Mutating a minibinder against a Rhizobium DUF4037 protein

The target is the DUF4037 domain-containing protein from Rhizobium.

Target sequence: MVRSFSRKAFPTELTARDWLSYSEQTLLAVTAGAVFHDDAGELSALRARLAYFPRDIWLYKLAAQWGRIAEERAYVGRAGDVGDELGSRVIATRMVGNIMRLAMLIERRYAPYPKWFGTAFSRLACASDLAPLLEQVLAARTWRERESALVEACRFVAELQISRGIPGAIAPVIGSLKDRPYRFVDSVKIFDAIRAAIKDEDLRLLPEFGGADQFLNSNFVLAVPTYASAATGALLDTTSRKPAG

Starting binder sequence: MKTKEELAVELAEEAFKDFGIIAVEALSDDDGTFLIITVYLDSDRYDPTEEQQKKKEEVAAKLKKAVVINIQ

A model of the two together, with the target as the first chain:
């Protein structure tokens, strides 16, 4: 049960790659715990630097989270239409988790490891309004009810972004697939609008992978900084490489 | 021989042994200036108890090094 290793984990100046490679639970471990023996103030200085994501990293992660929602926006209905109620419910549950993570990003809270994810969500200012909408998704007995509840939850968080003054936030618009009965918030438009507000050009042009928490689903990998960093780095390297002439 | 991270884990495991330890993790910077210890407990409480806070102090007293101790 011993997991200890020395790392080049916390350089004085963090790059965008560094910020995207840390799991939020690792960042929370540094910033939320009790500090002892910090007479020189170096640990307090580190915690101040890591207090939360810099603006453009934060906007990139916000946009990427809408990208996650956009990836599956019609799948609740598509699965439901072929009689796959179990699959429809699994997809909707994953979307609920994605919306919860989005809410934590909006309120600038690092997400803890999985056991406390829901508890941390319940501590958000928006939770009293948003949690009932998400519970309606999970309680829905038909995919049509589930879809409608997801639309309402996504509409709520899109409006929340506006009320919080998040750069690039826009009013939610209901989209549909051409000639198909599925309805969803046009999360692609929301993603594009937030991405356009990113000032760092390299981040703005980066594909919407997000940070490690947003594309990795294994707590084993996310809990170990070197594993999360290796996975994130491998992904980023494939997009930043340029073929020789 | 034990690294300082391995020693920190052992100290935390002993101090928290009665709280239902799931795991203990220790991280350090490259220069060995500080440690970050995370104690994962099988607990119903999100916020640490007063007794758990005292256990953090016991671990910190034995380490004599700049350290963050957090409970998950």
């Amino acid at each position: 049960m011993v997991r200890s290793f020395s790392r080049k984990a916390f350089p004085t100046e963090l790059t965008a790659r560094d910020w995207l490679s840390y799991s939020e639970q690792t960042l929370l471990a540094v910033t939320a715990g009790a500090v002892f023996h910090d007479d020189a103030g170096e640990l307090s200085a580190l915690r101040a630097r890591l207090a939360y994501f810099p603006r453009d990293i934060w906007l990139y992660k916000l946009a990427a989270q809408w990208g996650r929602i956009a990836e599956e926006r019609a799948y609740v209905g598509r699965a439901g239409d072929v009689g796959d109620e179990l699959g429809s419910r699994v997809i909707a549950t994953r979307m609920v988790g994605n919306i919860m993570r989005l809410a934590m990003l909006i309120e600038r809270r690092y997400a803890p490891y999985p056991k406390w994810f829901g508890t941390a969500f319940s501590r958000l200012a928006c939770a009293s309004d948003l949690a009932p909408l998400l519970e309606q998704v999970l309680a829905a007995r038909t995919w049509r009810e589930r879809e409608s509840a997801l639309v309402e939850a996504c509409r709520f968080v899109a409006e929340l972004q506006i009320s919080r003054g998040i750069p690039g936030a826009i009013a939610p618009v209901i989209g549909s697939l051409k000639d198909r009965p599925y309805r969803f918030v046009d999360s692609v438009k929301i993603f594009d609008a937030i991405r356009a507000a990113i000032k760092d050009e390299d981040l703005r042009l980066l594909p919407e992978f997000g940070g490690a928490d947003q594309f990795l689903n294994s707590n084993f990998v996310l809990a170990v900084p070197t594993y999360a960093s290796a996975a994130t780095g491998a992904l980023l390297d494939t997009t930043s490489r340029k073929p020789a002439g | 021989m034990k690294t300082k991270e391995e020693l920190a884990v052992e100290l935390a495991e002993e101090a928290f042994k009665d709280f239902g330890i799931i795991a203990v993790e220790a991280l350090s910077d490259d220069d060995g200036t500080f440690l970050i210890i995370t104690v994962y407990l099988d607990s119903d409480r999100y916020d640490p108890t007063e007794e758990q806070q005292k256990k953090k102090e016991e671990v910190a007293a034995k380490l004599k090094k700049a350290v963050v101790i957090n409970i998950q």

Every structure and every effect on binding described here is computed rather than measured.

Q: The binder's Val67, in its third strand, pairs backbones with target Phe36 and rests against it, while binder Asn70 hydrogen-bonds to the backbone of target Ala29. What does p.Val67Tyr/p.Asn70Arg do?

A: It is predicted to weaken binding greatly, so the starting design remains the reference, the best design so far. No reliable bound arrangement emerges. The larger side chains may disrupt the strand pairing, but neither can be blamed individually.

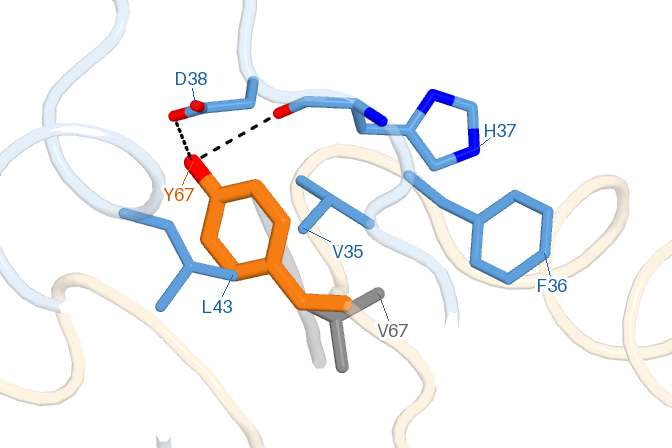
Binder p.Val67Tyr near target Val35, Phe36 and His37, with the old side chain gray, the new one orange and target residues blue. The close-ups each come from a single predicted structure, whose polar contacts are dashed; a bond that most other predictions lack is treated as absent in the text.

Q: In the same strand, binder Val68 lies against target Gly33 and Leu43. How does p.Val68Ile fare?

A: The modelled interaction gets stronger, and this design becomes the reference. Ile68 keeps both contacts and also reaches target Val30 and Arg47, so its extra carbon probably fills a largely hydrophobic patch more fully. Elsewhere, binder Leu27 gains target Arg7 and Phe10, while some contacts with target residues 2 to 4 are lost.

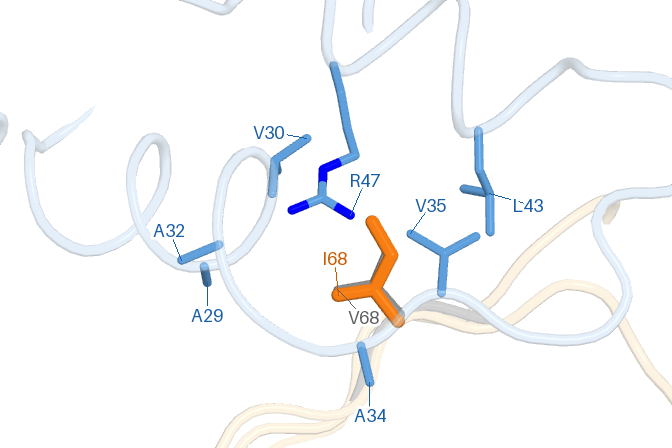
Binder p.Val68Ile among target Val30, Val35, Leu43 and Arg47.

Q: Binder Arg45, in a loop, only grazes target Trp116, and Glu57, in the binder's second helix, leans on target Phe36. What follows from p.Arg45Lys/p.Glu57Ser?

A: Predicted binding is about the same, and the reference stays. Lys45 remains marginal to the interface, and Ser57 hardly reaches the phenylalanine, which suggests that the glutamate's contact is dispensable.

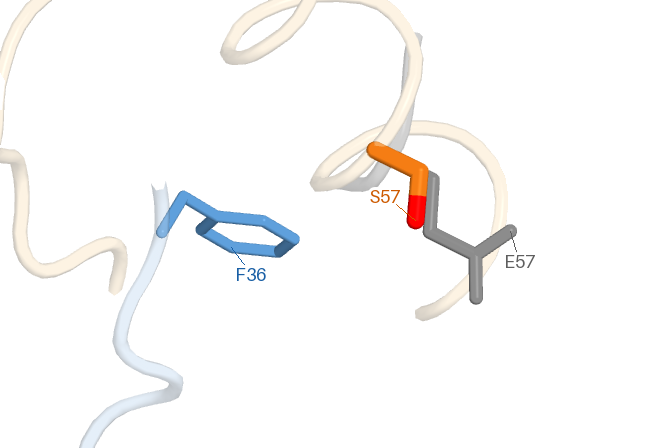
Binder p.Glu57Ser beside target Phe36.

Q: In the reference, Val9 of the binder's first helix touches target Arg3 and Phe5. What happens when p.Val9Gly removes its side chain?

A: The design ranks about level and is not kept. Gly9 just brushes target Phe5, but binder Ala26 now meets that ring and binder Glu13 settles against target Arg3, perhaps making up the difference.

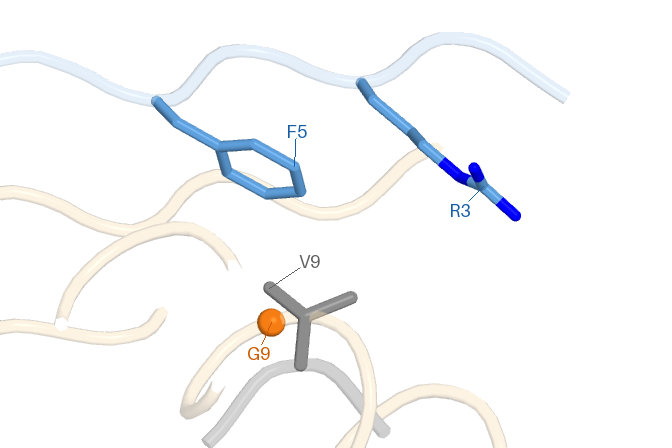
Binder p.Val9Gly with target Arg3 and Phe5.

Q: Binder Lys65, in the loop before the third strand, makes only glancing contact with target Phe36 and His37. Does p.Lys65Leu change the prediction?

A: Not appreciably, so lysine stays. Leucine is just as peripheral, and binder Asn70 loses a hydrogen bond to the backbone of target Gly33. A hydrophobic side chain presumably gains little where it has so little to bury itself against.

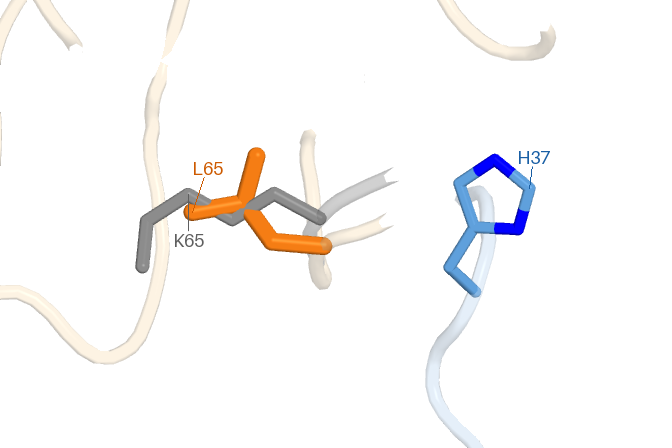
Binder p.Lys65Leu near target His37.

Q: The binder's loop residue Phe34 sits against target Leu43 and Leu46. What comes of adding a hydroxyl with p.Phe34Tyr?

A: The predicted effect is neutral, and the reference stands. Tyr34 holds both leucines and also touches target Glu42. The aromatic ring common to both residues probably supplies the useful contact.

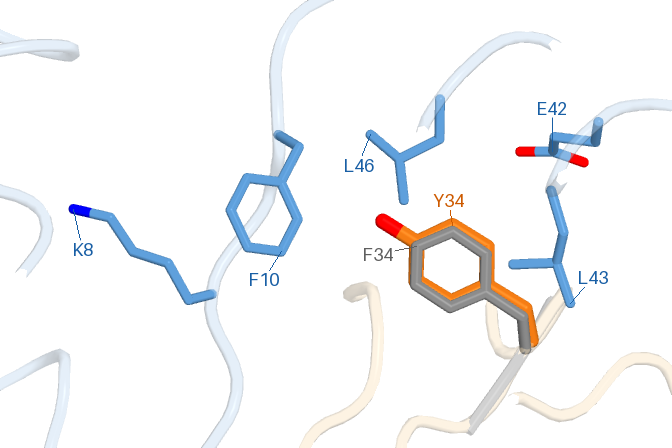
Binder p.Phe34Tyr with target Glu42, Leu43 and Leu46.

Q: Ala60, in the binder's second helix, touches target Phe36 and hydrogen-bonds through its backbone to target His37. How does p.Ala60Leu rank?

A: Far worse, and it is dropped. Leu60 still meets Phe36, but its hydrogen bond is gone, and binder Lys56 and Glu57 both lose the ring. A new backbone bond from binder Ala66 to target His37 does not compensate. The likely cause is that leucine's bulk pushes the helix away from a surface that alanine lets it approach closely.

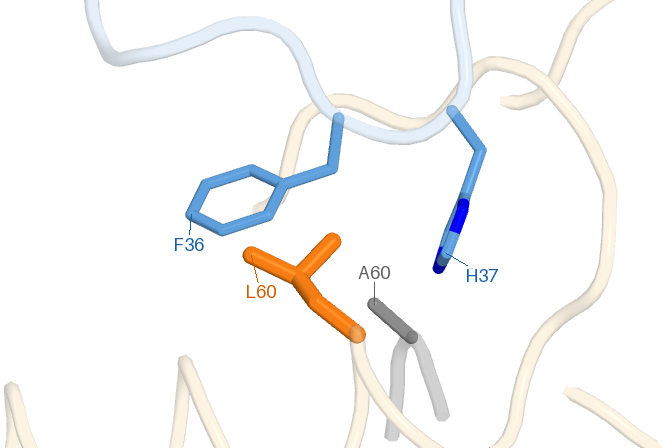
Binder p.Ala60Leu beside target Phe36 and His37.

Q: Glu25, in the binder's first strand, contacts target Ser4. What is the effect of shortening it with p.Glu25Asp?

A: The modelled interaction is essentially unchanged, so glutamate remains. Aspartate keeps both the charge and the serine contact, suggesting that the extra length matters little here.

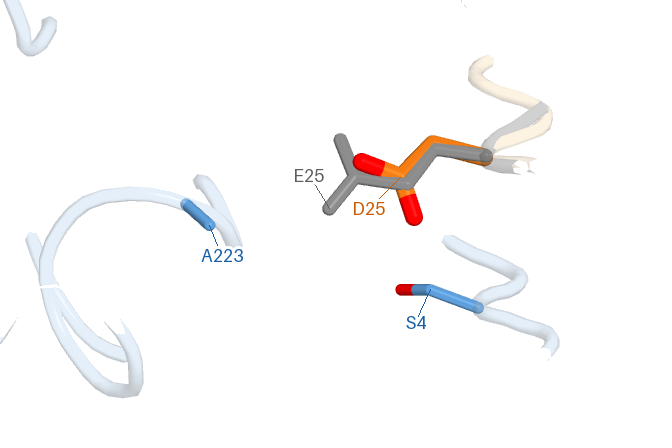
Binder p.Glu25Asp with target Ser4 and Ala223.

Q: Back at binder Lys65, on the fringe of target Phe36 and His37, what does p.Lys65Met do?

A: It leaves predicted binding about where it was and is not adopted in this trial. Methionine, like leucine, scarcely reaches either residue, which may explain the similar result. Elsewhere, binder Tyr46 loses contact with target Ala120.

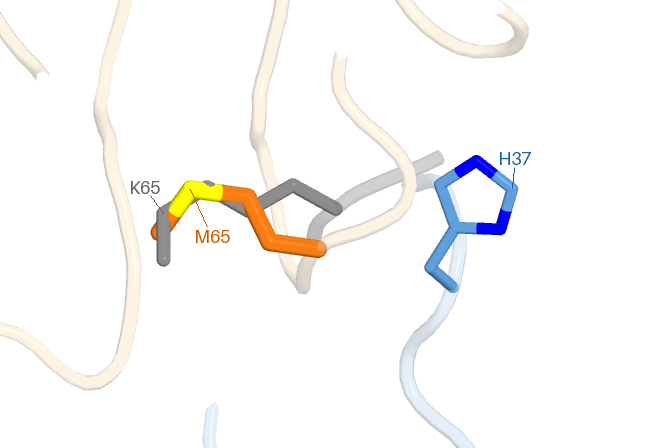
Binder p.Lys65Met near target His37.

Q: Ala23, in the binder's first strand, rests on target Val2. How does the more polar p.Ala23Ser compare?

A: It ranks alongside the reference and is set aside. Serine keeps the valine contact, probably because it is nearly as small as alanine. A hydrogen bond between binder Thr33 and target Glu42 disappears without evident cost.

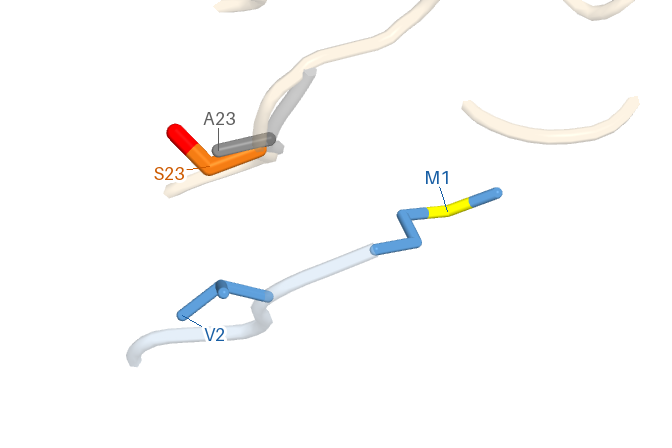
Binder p.Ala23Ser beside target Met1 and Val2.

Q: The binder's C-terminal Gln72 lies against target Tyr113. What happens with p.Gln72Val?

A: Predicted binding holds steady, and glutamine is retained. Valine meets the same tyrosine, so this contact appears to accept either a polar or a hydrophobic side chain.

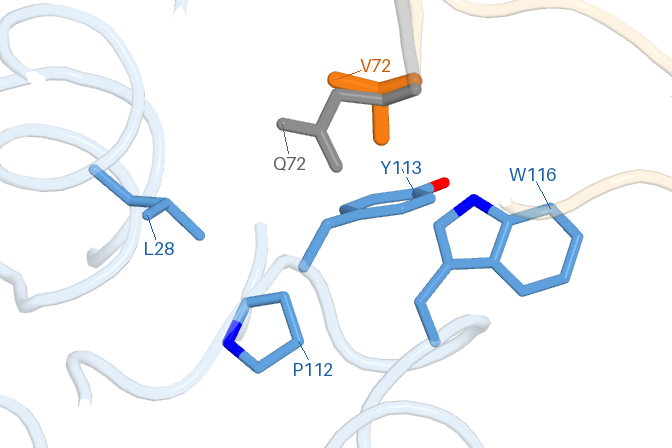
Binder p.Gln72Val among target Leu28, Pro112, Tyr113 and Trp116.

Q: Glu13, in the binder's first helix, touches target Met1 and forms a salt bridge with target Arg3. What does p.Glu13Ala do?

A: It is predicted to diminish binding, so the reference stays. Ala13 has no lasting contact with the target. Losing both the reach of glutamate and its negative charge opposite the arginine is a plausible cause.

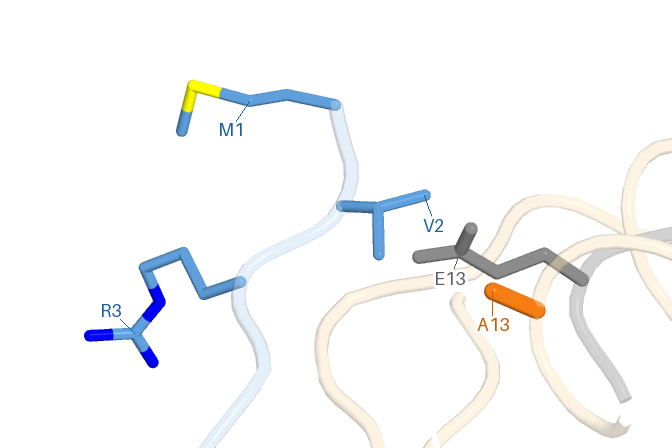
Binder p.Glu13Ala with target Met1, Val2 and Arg3.

Q: Take binder Glu13 again, with its contacts to target Met1 and Arg3, together with the binder's loop residue Ala66, which touches target Leu43. How does p.Glu13Ile/p.Ala66Gly fare?

A: The predicted effect is negative, and neither mutation is kept. Ile13 touches both of glutamate's partners but cannot form the salt bridge, while Gly66 only skims target Phe36, His37 and Leu43. Both trials at position 13 fit a role for the charge, although here the smaller, more flexible glycine may also contribute.

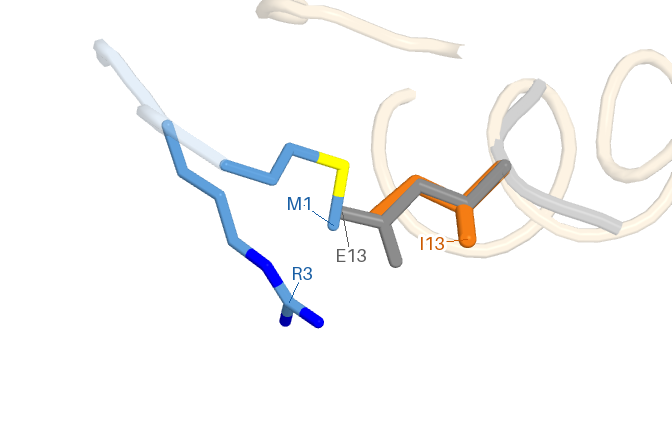
Binder p.Glu13Ile beside target Met1 and Arg3.

Q: Binder Arg45 grazes target Trp116, Lys56 in the binder's second helix leans on target Phe36, and binder Lys65 is at the edge of target Phe36 and His37. What follows from p.Arg45Glu/p.Lys56Gln/p.Lys65Met?

A: The combination is predicted to boost binding and becomes the reference. Contacts do not explain this, as each new residue touches much what the old one did. Removing three positive charges and adding a negative one might suit a target that presents Lys115 and Arg123 to the binder loop around position 45. Met65 alone made no clear difference, and the other two mutations are not tested separately, so the gain belongs to the set.

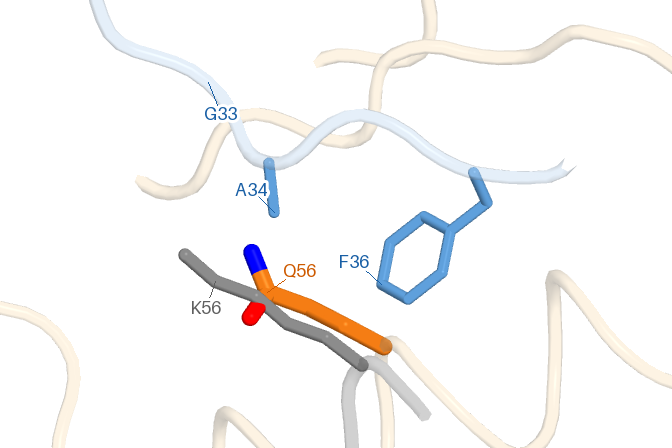
Binder p.Lys56Gln with target Gly33, Ala34 and Phe36.

Q: In this reference, binder Val9 contacts target Ser4. What does enlarging it with p.Val9Ile do?

A: The ranking hardly moves, and valine stays. Ile9 touches target Arg3 instead. Since glycine was also tolerated, side-chain size seems to matter little at this position.

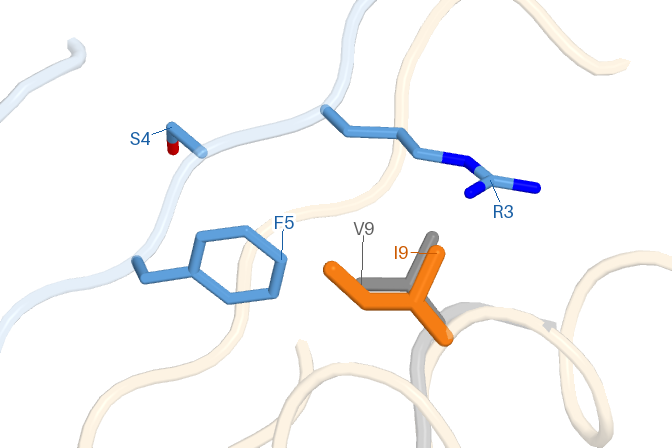
Binder p.Val9Ile near target Arg3, Ser4 and Phe5.

Q: Leu27, in the binder's first strand, touches target Arg7, Ala9 and Pro225, and binder Asn70 lies against target Ala29 and Gly33. How does p.Leu27Met/p.Asn70Ala compare?

A: It is predicted to strengthen binding, and both mutations are carried forward. Met27 contacts target Ser6, Phe10 and Pro225, while Ala70 keeps only target Ala29. In the binder's second strand, Thr38 replaces Ile36 against that alanine, and Tyr40 gains a hydrogen bond to target Gln25. A flexible methionine and a smaller residue at 70 may let the strands settle better, though their separate contributions are unknown.

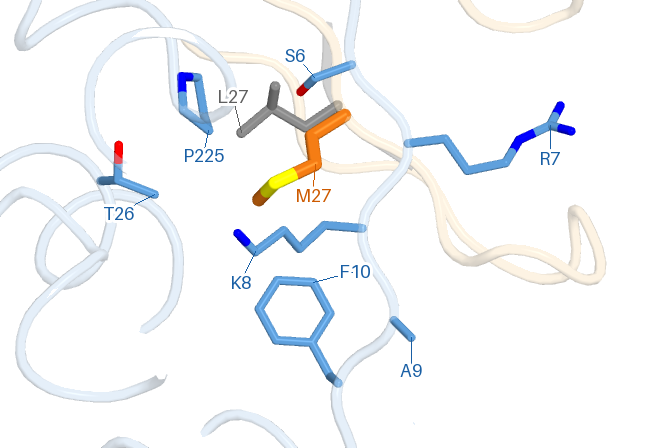
Binder p.Leu27Met among target Ser6, Arg7, Ala9, Phe10 and Pro225.

This design is the best overall and ranks far better than the start, with a confidently predicted interface. It carries p.Leu27Met/p.Arg45Glu/p.Lys56Gln/p.Lys65Met/p.Val68Ile/p.Asn70Ala.

Final binder sequence: MKTKEELAVELAEEAFKDFGIIAVEAMSDDDGTFLIITVYLDSDEYDPTEEQQKKQEEVAAKLKMAVIIAIQ

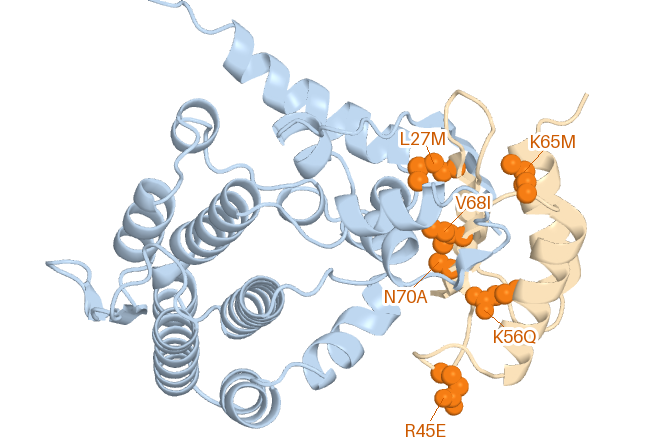
The final complex, with the target pale blue, the binder pale orange and side chains that differ from the start as orange spheres.

The predictions favor a binder that pairs backbones with the target in two places: its first strand along target residues 2 to 8, and its third strand with target Ala34 and Phe36. Hydrophobic side chains support this frame, with binder Ile68 against target Val30 and Leu43, and an aromatic ring at binder position 34 over target Leu43 and Leu46. Binder Tyr46 and Asp47 engage target Trp116 and Arg123 respectively, though no trial tests them.

The predictions also favor a small residue at binder position 60, beside target Phe36, and glutamate at 13, opposite target Arg3. In the binder, Met27 with Ala70 is favored as a pair, and the less positive Glu45, Gln56 and Met65 as a group, while positions 9, 23, 25 and 72 tolerate the substitutions tried. The changes to avoid in the binder are added bulk at 60, loss of the acidic side chain at 13, and large residues placed together at 67 and 70.